# Substitutions in a minibinder against a Burkholderia DUF6878 protein

We start with a 76-residue minibinder that lays two helices against its target, a DUF6878 domain-containing protein from Burkholderia.

Target sequence: MNAAAVSPDALLTANKPILLHALRSVGAASAVVSYSGSGDEGNANEVHIFDADNAVIAPTIEVEVNEATSLYGDGKWTTNPVVRVRPLVEALSDFADWAIALYHSGFQDGNGGEGDVTFDVESGTVRMDHRAAYIEYDHQAHDL

Starting design: SREFIIGAFKRQMKRALEKTEEKDLESAIEKFGAAFAFLQSFLELNKNDPEFVKELEEIFDEFEKEFIKRFEEANS

Co-folded model of the target and the binder:
């Protein structure tokens, strides 16, 4: 299954060490990608990269990252893995979008919210903190 | 939330439109292929929700029309 072979999980797994290495190479201690689901407008993610003193830095380096691309052939579209060179900031934002696809696809509905994907260079970890809004019902019944 | 998925999808599509605005037509084609790949992954992940699948396909159809229009304008 070509689409399943280029799943969000495969892209996240492949790109995590690449992005952490790139962050280390520019002297970053962490990076935070902030996203919002409100209004489904596709507003840009905010990317902030921090050095060891918590100062914001703005590296302009590029990185080789794994992506998916679609090609048309034999009367159909196929999706295949590809390696592309992207600005680090763009690659970090795309990583968050694939994480959203993996963890917040499907049947769970919300009323907006926000989230962050945090890269921690020292620990080698990437964490998503997703804060979706919910509507809850208080259903009560009384026999009269 | 569906809106987070739609937001992520629209971010990918907007990048393709931006490249046509910049008249970087090679990058525009690359970003279109990337946006379509996002669509295919989202459709597979949500295949058991046909109403959402239809919504994602409709969003892509509108984007494709806009992309073709801007691409032709930038290429003329």
């Amino acid at each position: 299954m070509n689409a399943a072979a280029v799943s969000p999980d495969a892209l996240l797994t492949a790109n995590k060490p690449i992005l952490l290495h790139a962050l280390r190479s520019v002297g970053a201690a962490s990076a935070v990608v902030s996203y919002s689901g409100s209004g489904d407008e596709g507003n840009a993610n905010e990317v902030h990269i921090f050095d060891a003193d918590n100062a914001v830095i703005a590296p302009t380096i590029e990185v080789e990252v794994n992506e998916a691309t679609s090609l048309y052939g034999d009367g159909k579209w196929t999706t295949n893995p590809v390696v592309r060179v992207r600005p680090l900031v763009e690659a970090l934002s795309d990583f968050a979008d694939w994480a959203i696809a993996l963890y917040h696809s499907g049947f769970q509905d919300g009323n907006g919210g926000e989230g962050d994907v945090t890269f921690d260079v020292e620990s080698g970890t990437v964490r998503m903190d997703h804060r979706a809004a919910y509507i809850e019902y208080d259903h009560q019944a009384h026999d009269l | 939330s569906r809106e987070f998925i739609i937001g992520a999808f629209k971010r990918q599509m907007k990048r393709a439109l931006e490249k046509t605005e910049e008249k970087d037509l090679e990058s525009a084609i690359e970003k279109f292929g990337a946006a379509f790949a996002f669509l295919q992954s989202f459709l597979e992940l949500n295949k058991n929700d046909p109403e959402f699948v239809k919504e994602l396909e409709e969003i892509f159809d509108e984007f494709e029309k806009e992309f073709i229009k801007r691409f032709e304008e930038a290429n003329s």

Every structure and every verdict on binding here is computed, not measured.

The binder's first helix runs from the target's glycine-rich loops, around Gly37 and Gly112, toward an acidic stretch of target helix bearing Glu90, Asp94 and Asp97. Its second helix crosses the target strands that carry Ser70, Trp77 and Arg86, and also rests on target Trp98 and Ala101. Each variant is made from the best design so far, the incumbent, and compared with it.

1. E3D, near the start of the first helix, is predicted to be neutral. Binder Glu3 lies against target Gly37 and Gly112 and hydrogen-bonds to the Gly112 backbone. The shorter aspartate gives up Gly112 and sits close to the like charge of target Asp40. Apparently neither change matters much, and the starting design remains the incumbent.

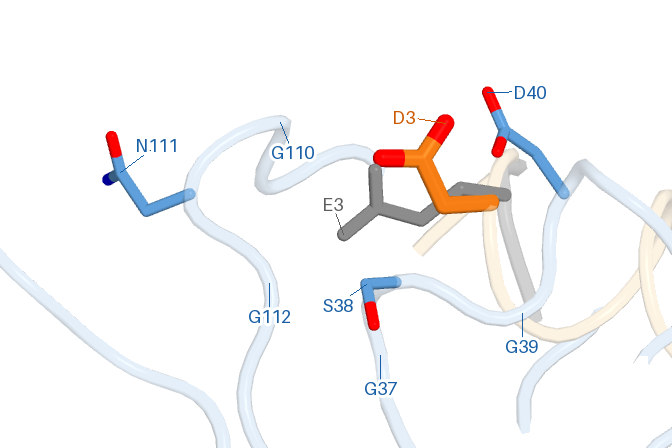
E3D beside target Gly37, Asp40 and Gly112, with the old side chain in gray, the new one in orange and target residues in blue. These views use one predicted model apiece and draw its polar contacts as dashes; only those that persist from model to model count as bonds in the text.

2. R15K, farther along that helix, is predicted to strengthen binding. The arginine forms a hydrogen bond with target Ser93 and a salt bridge with Asp94, whereas lysine pairs with both Glu90 and Asp94. A compact positive charge shared between carboxylates may suit this acidic patch better. Lys15 is carried forward.

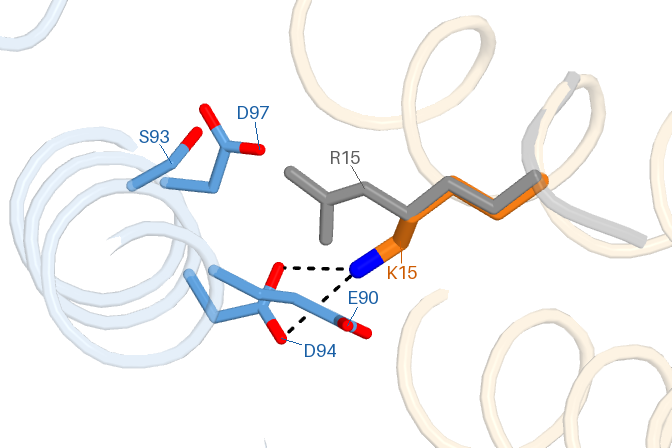
R15K with target Glu90, Ser93, Asp94 and Asp97.

3. A37Q, in the second helix, brings a large predicted loss. Alanine nestles against target Ala68 and Thr69, its backbone hydrogen-bonded to Ser70. Glutamine extends to target Val6 and Thr79 as well, while binder Lys15 loses its bridge to target Glu90. The added bulk probably disturbs a close fit, despite the extra contacts, so we keep alanine.

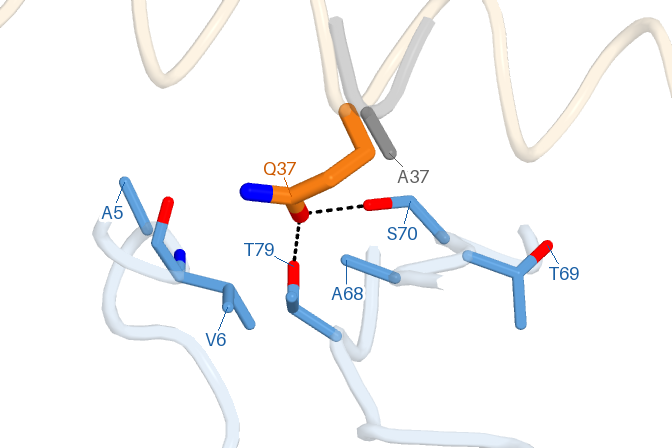
A37Q among target Val6, Ala68, Thr69, Ser70 and Thr79.

4. Q40V, a turn farther on, ranks higher and becomes the incumbent. Both side chains touch target Ala5. Elsewhere, binder Asn46 gains a hydrogen bond to target Ser105, and binder Lys10 slips off target Glu41. A small nonpolar group may be a better neighbor for alanine, though the local contacts do not settle the reason.

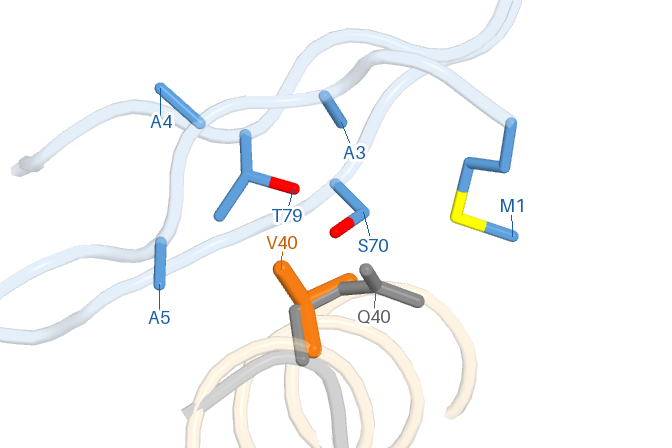
Q40V near target Ala3, Ala4 and Ala5.

5. E30P is predicted to be strongly deleterious and is discarded. Glu30, early in the binder's second helix, makes salt bridges with target Arg84 and Arg86. Proline removes that charge and tends to disrupt helices, and either effect could contribute. This variant cannot be placed reliably on the target, so we have no new contacts to interpret.

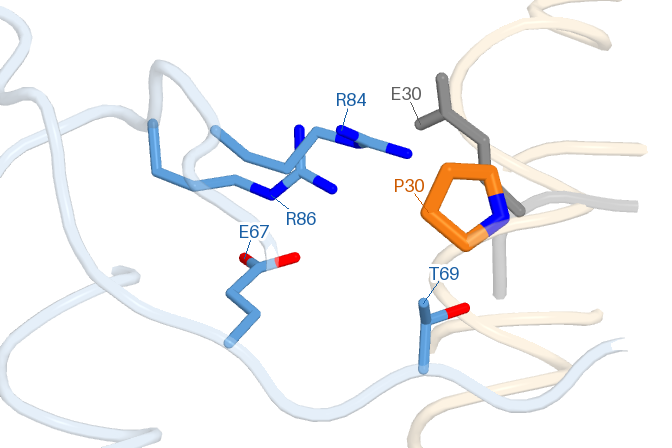
E30P with target Arg84 and Arg86.

6. F36H, midway along the second helix, gives a predicted gain. Phenylalanine rests against target Ser70 and Trp77; histidine preserves both contacts and adds a hydrogen bond to Ser70. The likely advantage is a flat ring that also offers the serine a polar partner. His36 joins Lys15 and Val40 in the incumbent.

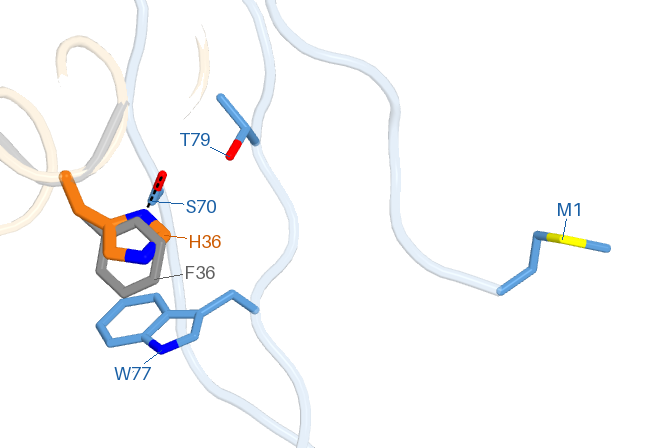
F36H beside target Ser70 and Trp77.

7. R11Y, in the first helix, ranks far lower. Arg11 stretches along the target loop from Gly42 to Asn45, hydrogen-bonding to Asn45 and the Asn43 backbone and forming a salt bridge with target Asp97. Tyrosine still lies on the loop but makes none of these polar links, which suggests that covering the surface is not enough. Arginine stays.

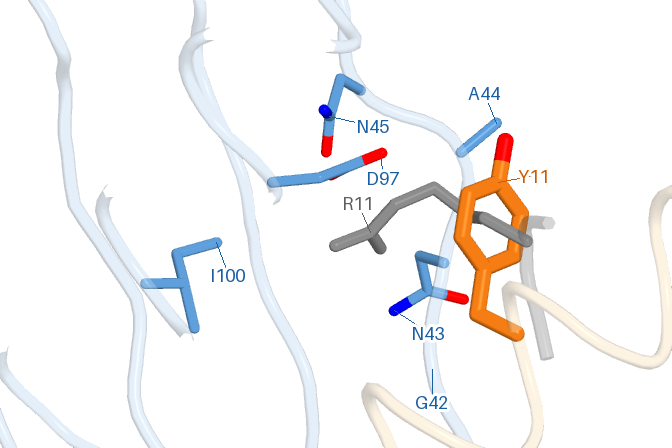
R11Y with target Gly42, Asn43, Ala44, Asn45 and Asp97.

8. L45M, late in the second helix, leaves predicted binding about the same. Leucine touches target Pro8 and Ala101, and methionine shifts to Leu102. One nonpolar contact seems able to stand in for another here, and the incumbent is unchanged.

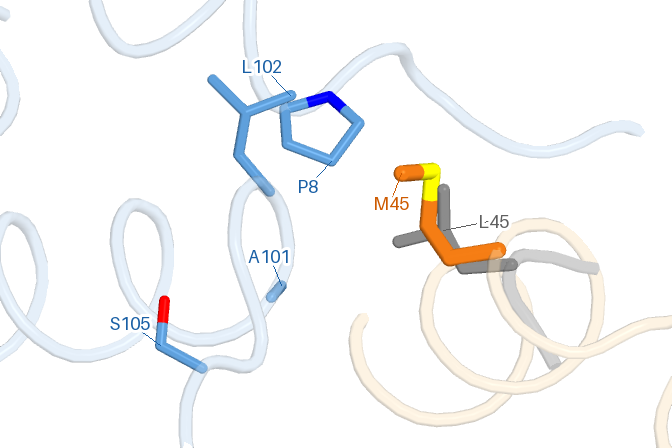
L45M near target Pro8, Ala101 and Leu102.

9. K15M is predicted to weaken binding sharply. Methionine has roughly the reach of lysine and still touches target Glu90, but it cannot form the salt bridges to Glu90 and Asp94. Binder Lys31 picks up a bridge to Asp94, evidently without making up the difference. We infer that charge matters at position 15, and retain lysine.

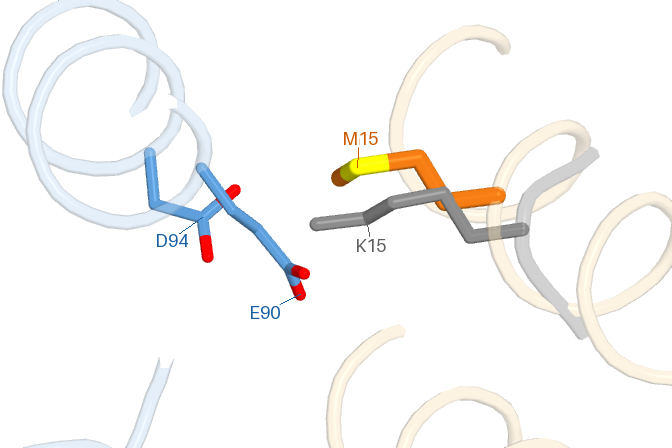
K15M beside target Glu90 and Asp94.

10. G33L, in the second helix, ranks level with the incumbent. The backbone hydrogen bond to target Ser70 survives, and the new side chain leans on Ser70 and Trp77. Meanwhile binder Phe32 loses its own contact with that tryptophan, so the changes may simply cancel. Glycine remains.

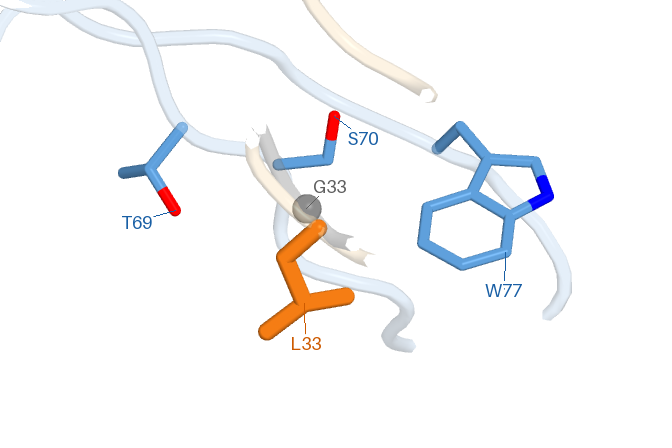
G33L with target Thr69, Ser70 and Trp77.

11. With E3Y we see a predicted loss. In the incumbent, Glu3 touches target Asp40 and hydrogen-bonds to the Gly112 backbone; tyrosine lies against target Gly110 instead. Aspartate gave up the same hydrogen bond at no apparent cost, so the bulky ring or the missing charge is the likelier cause. We keep glutamate.

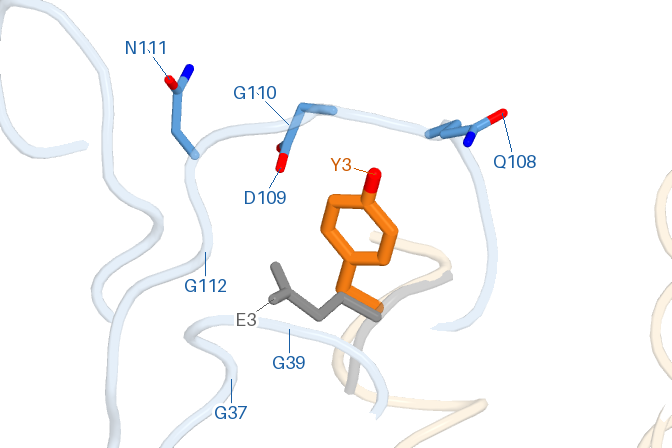
E3Y near target Gly37, Gly110 and Gly112.

12. K15Y ranks lower and is set aside. Where lysine bridges target Glu90 and Asp94, tyrosine only grazes Ser93 and Asp94. As with methionine, an uncharged side chain seems a poor match for this patch, although the contacts do not explain why tyrosine costs less.

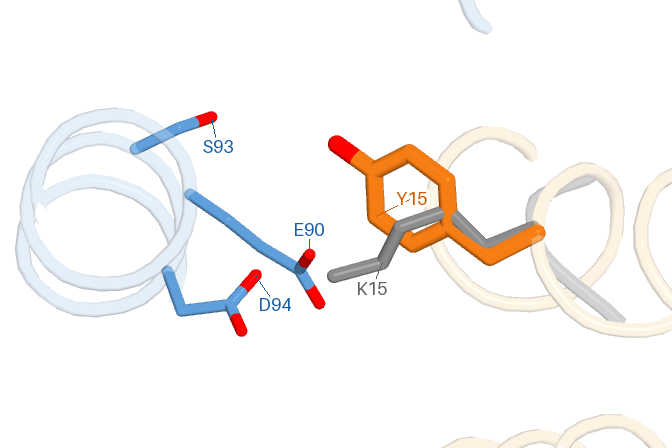
K15Y with target Glu90, Ser93 and Asp94.

13. F38I, in the second helix, is predicted to be deleterious. The phenyl ring spans target Asp97 and Trp98, while isoleucine reaches only Trp98. Hydrogen bonds from binder Gln12 to target Asp97 and from binder Asn46 to target Ser105 also disappear. The broad ring probably helps seat the binder on the target helix, and it is retained.

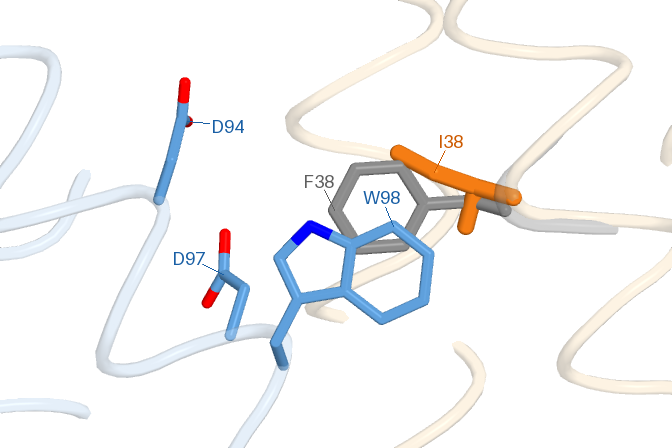
F38I beside target Asp94, Asp97 and Trp98.

14. H36K produces a large predicted loss. Lysine still contacts target Ser70 and Trp77, but lacks histidine's hydrogen bond to the serine, and binder Asn46 comes away from target Ser105. Phenylalanine offered a ring without that hydrogen bond; lysine offers neither and adds a charge. Histidine, which stays, appears to supply the combination this site favors.

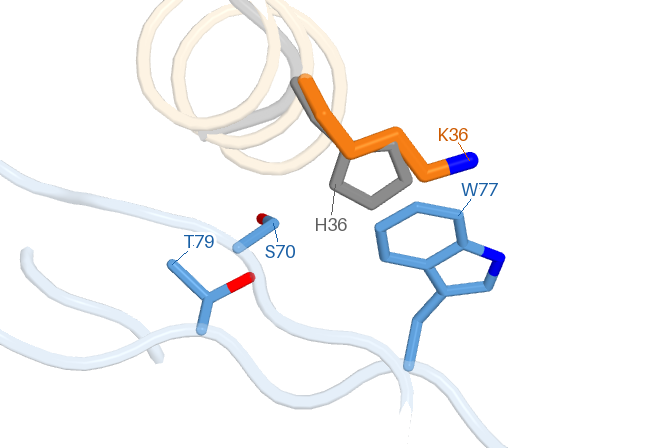
H36K with target Ser70, Trp77 and Thr79.

15. R11K is predicted to weaken binding greatly. Lysine keeps the salt bridge to target Asp97 and the hydrogen bonds to Asn43 and Asn45, but no longer lies snugly along Asn43, Ala44 and Asn45. Neighboring binder Gln12 also loses its hydrogen bond to target Asp97. Taken with the tyrosine result, this suggests that both the charge and the broad, flat end of arginine matter. Arg11 is kept.

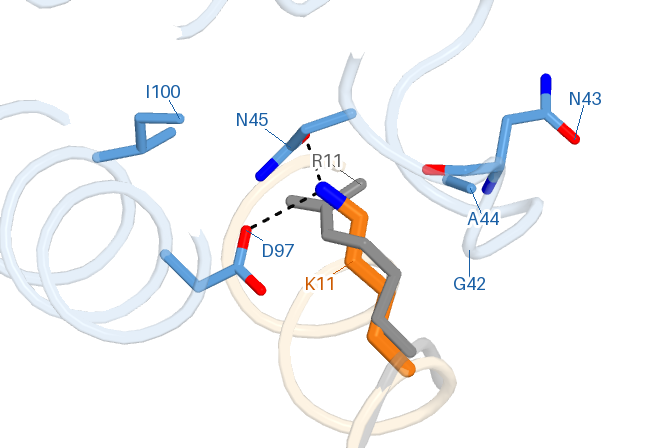
R11K among target Gly42, Asn43, Ala44, Asn45 and Asp97.

16. S1T, at the binder's amino terminus, ranks lower. Serine shares a backbone-to-backbone hydrogen bond with target His104; threonine loses it and touches target Gln108. The extra methyl group may shift the end of the chain out of position. We stay with serine.

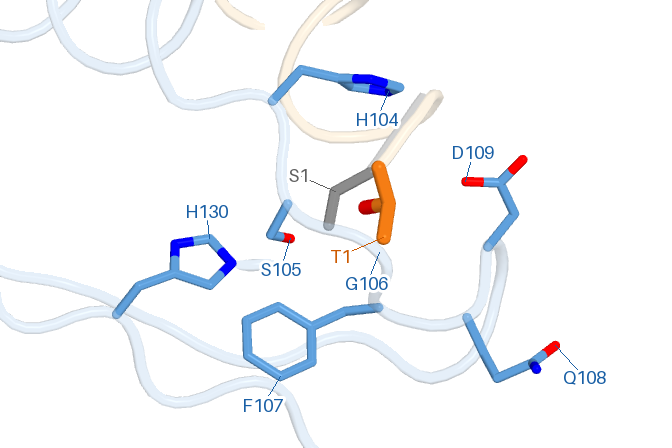
S1T near target His104 and Gln108.

17. For I5Q, in the first helix, the predicted effect is neutral. Isoleucine sits against target Ala101, His104 and Ser105. Glutamine contacts Ile100 and His104 and hydrogen-bonds to the Ala101 backbone. Some packing is gained elsewhere, while binder Ser1, Glu3 and Lys14 each lose a hydrogen bond to target backbone. These changes plausibly balance, and the incumbent stands.

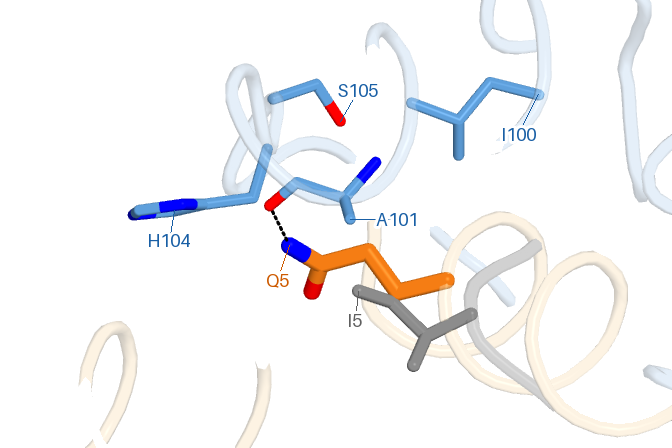
I5Q with target Ile100, Ala101, His104 and Ser105.

18. K31R, in the second helix, ranks about the same and is not adopted. Both residues pair with target Glu90 and sit near the like charge of Arg86. Arginine adds a salt bridge to target Asp94, but binder Lys15 loses its bridge to Glu90. The two binder positions may be competing for the same acidic partners.

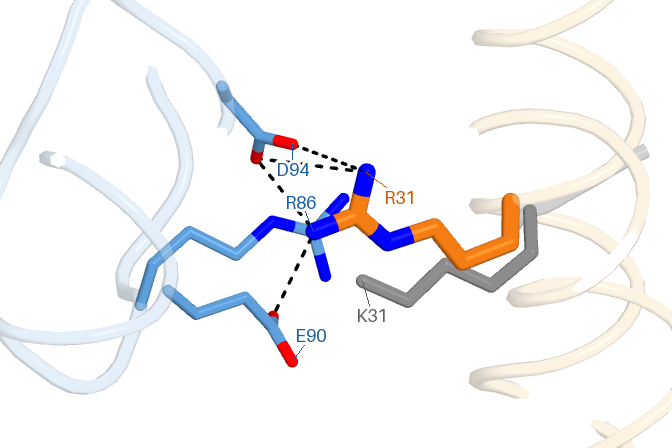
K31R beside target Arg86, Glu90 and Asp94.

19. F4L, early in the first helix, is predicted to be beneficial and is carried forward. Phenylalanine occupies a site lined by target Tyr35, Ser36, Gly37, Gly112, Gly113 and His130. Leucine lets go of Ser36 and Gly113, holds the rest and adds target His104. The smaller hydrophobic side chain may settle more comfortably between these loops.

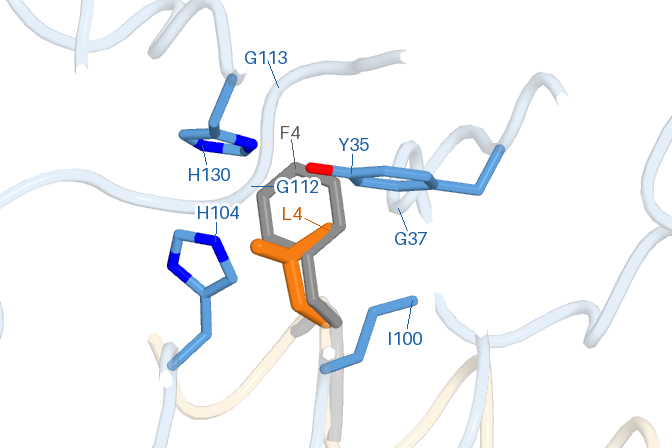
F4L among target Tyr35, Gly37, His104, Gly112 and His130.

The best design overall is therefore F4L+R15K+F36H+Q40V. It ranks far higher than the starting design, and its interface is predicted with confidence.

Final design: SRELIIGAFKRQMKKALEKTEEKDLESAIEKFGAAHAFLVSFLELNKNDPEFVKELEEIFDEFEKEFIKRFEEANS

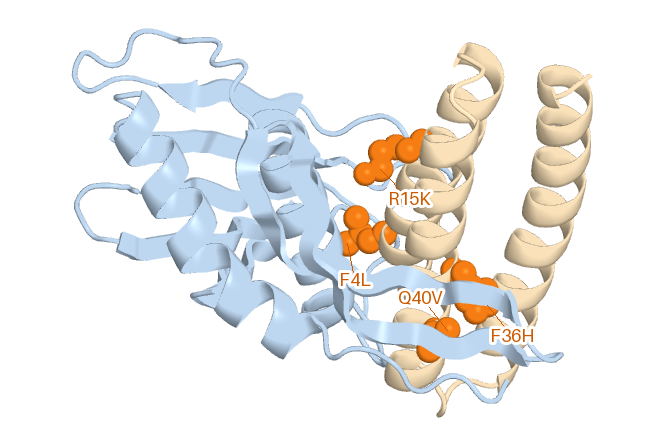
The whole final complex, with the target in pale blue, the binder in pale orange and the side chains of F4L+R15K+F36H+Q40V as orange spheres.

So what does this target want from a binder? On the first helix, the predictions favor positive charges of particular shapes: arginine at position 11, lying along the target's Gly42 to Asn45 loop and reaching Asp97, and lysine at 15, between target Glu90 and Asp94. Toward the glycine-rich loops, they prefer leucine to phenylalanine at position 4, serine to threonine at 1, and an acidic residue to tyrosine at 3.

On the second helix, they favor keeping Glu30 opposite the target's arginines, a small Ala37 against its strand, and an aromatic Phe38 over target Asp97 and Trp98. Position 36 does best with histidine, a ring that can hydrogen-bond to target Ser70, and position 40 with a compact, nonpolar valine. Binder positions 5, 31, 33 and 45 each tolerate the one alternative tried, with no predicted benefit.

The substitutions to avoid, on these predictions, are those that remove the charge at 15, replace Arg11 even with lysine, put proline at 30 or lysine at 36, add bulk at 37, or take the ring from 38.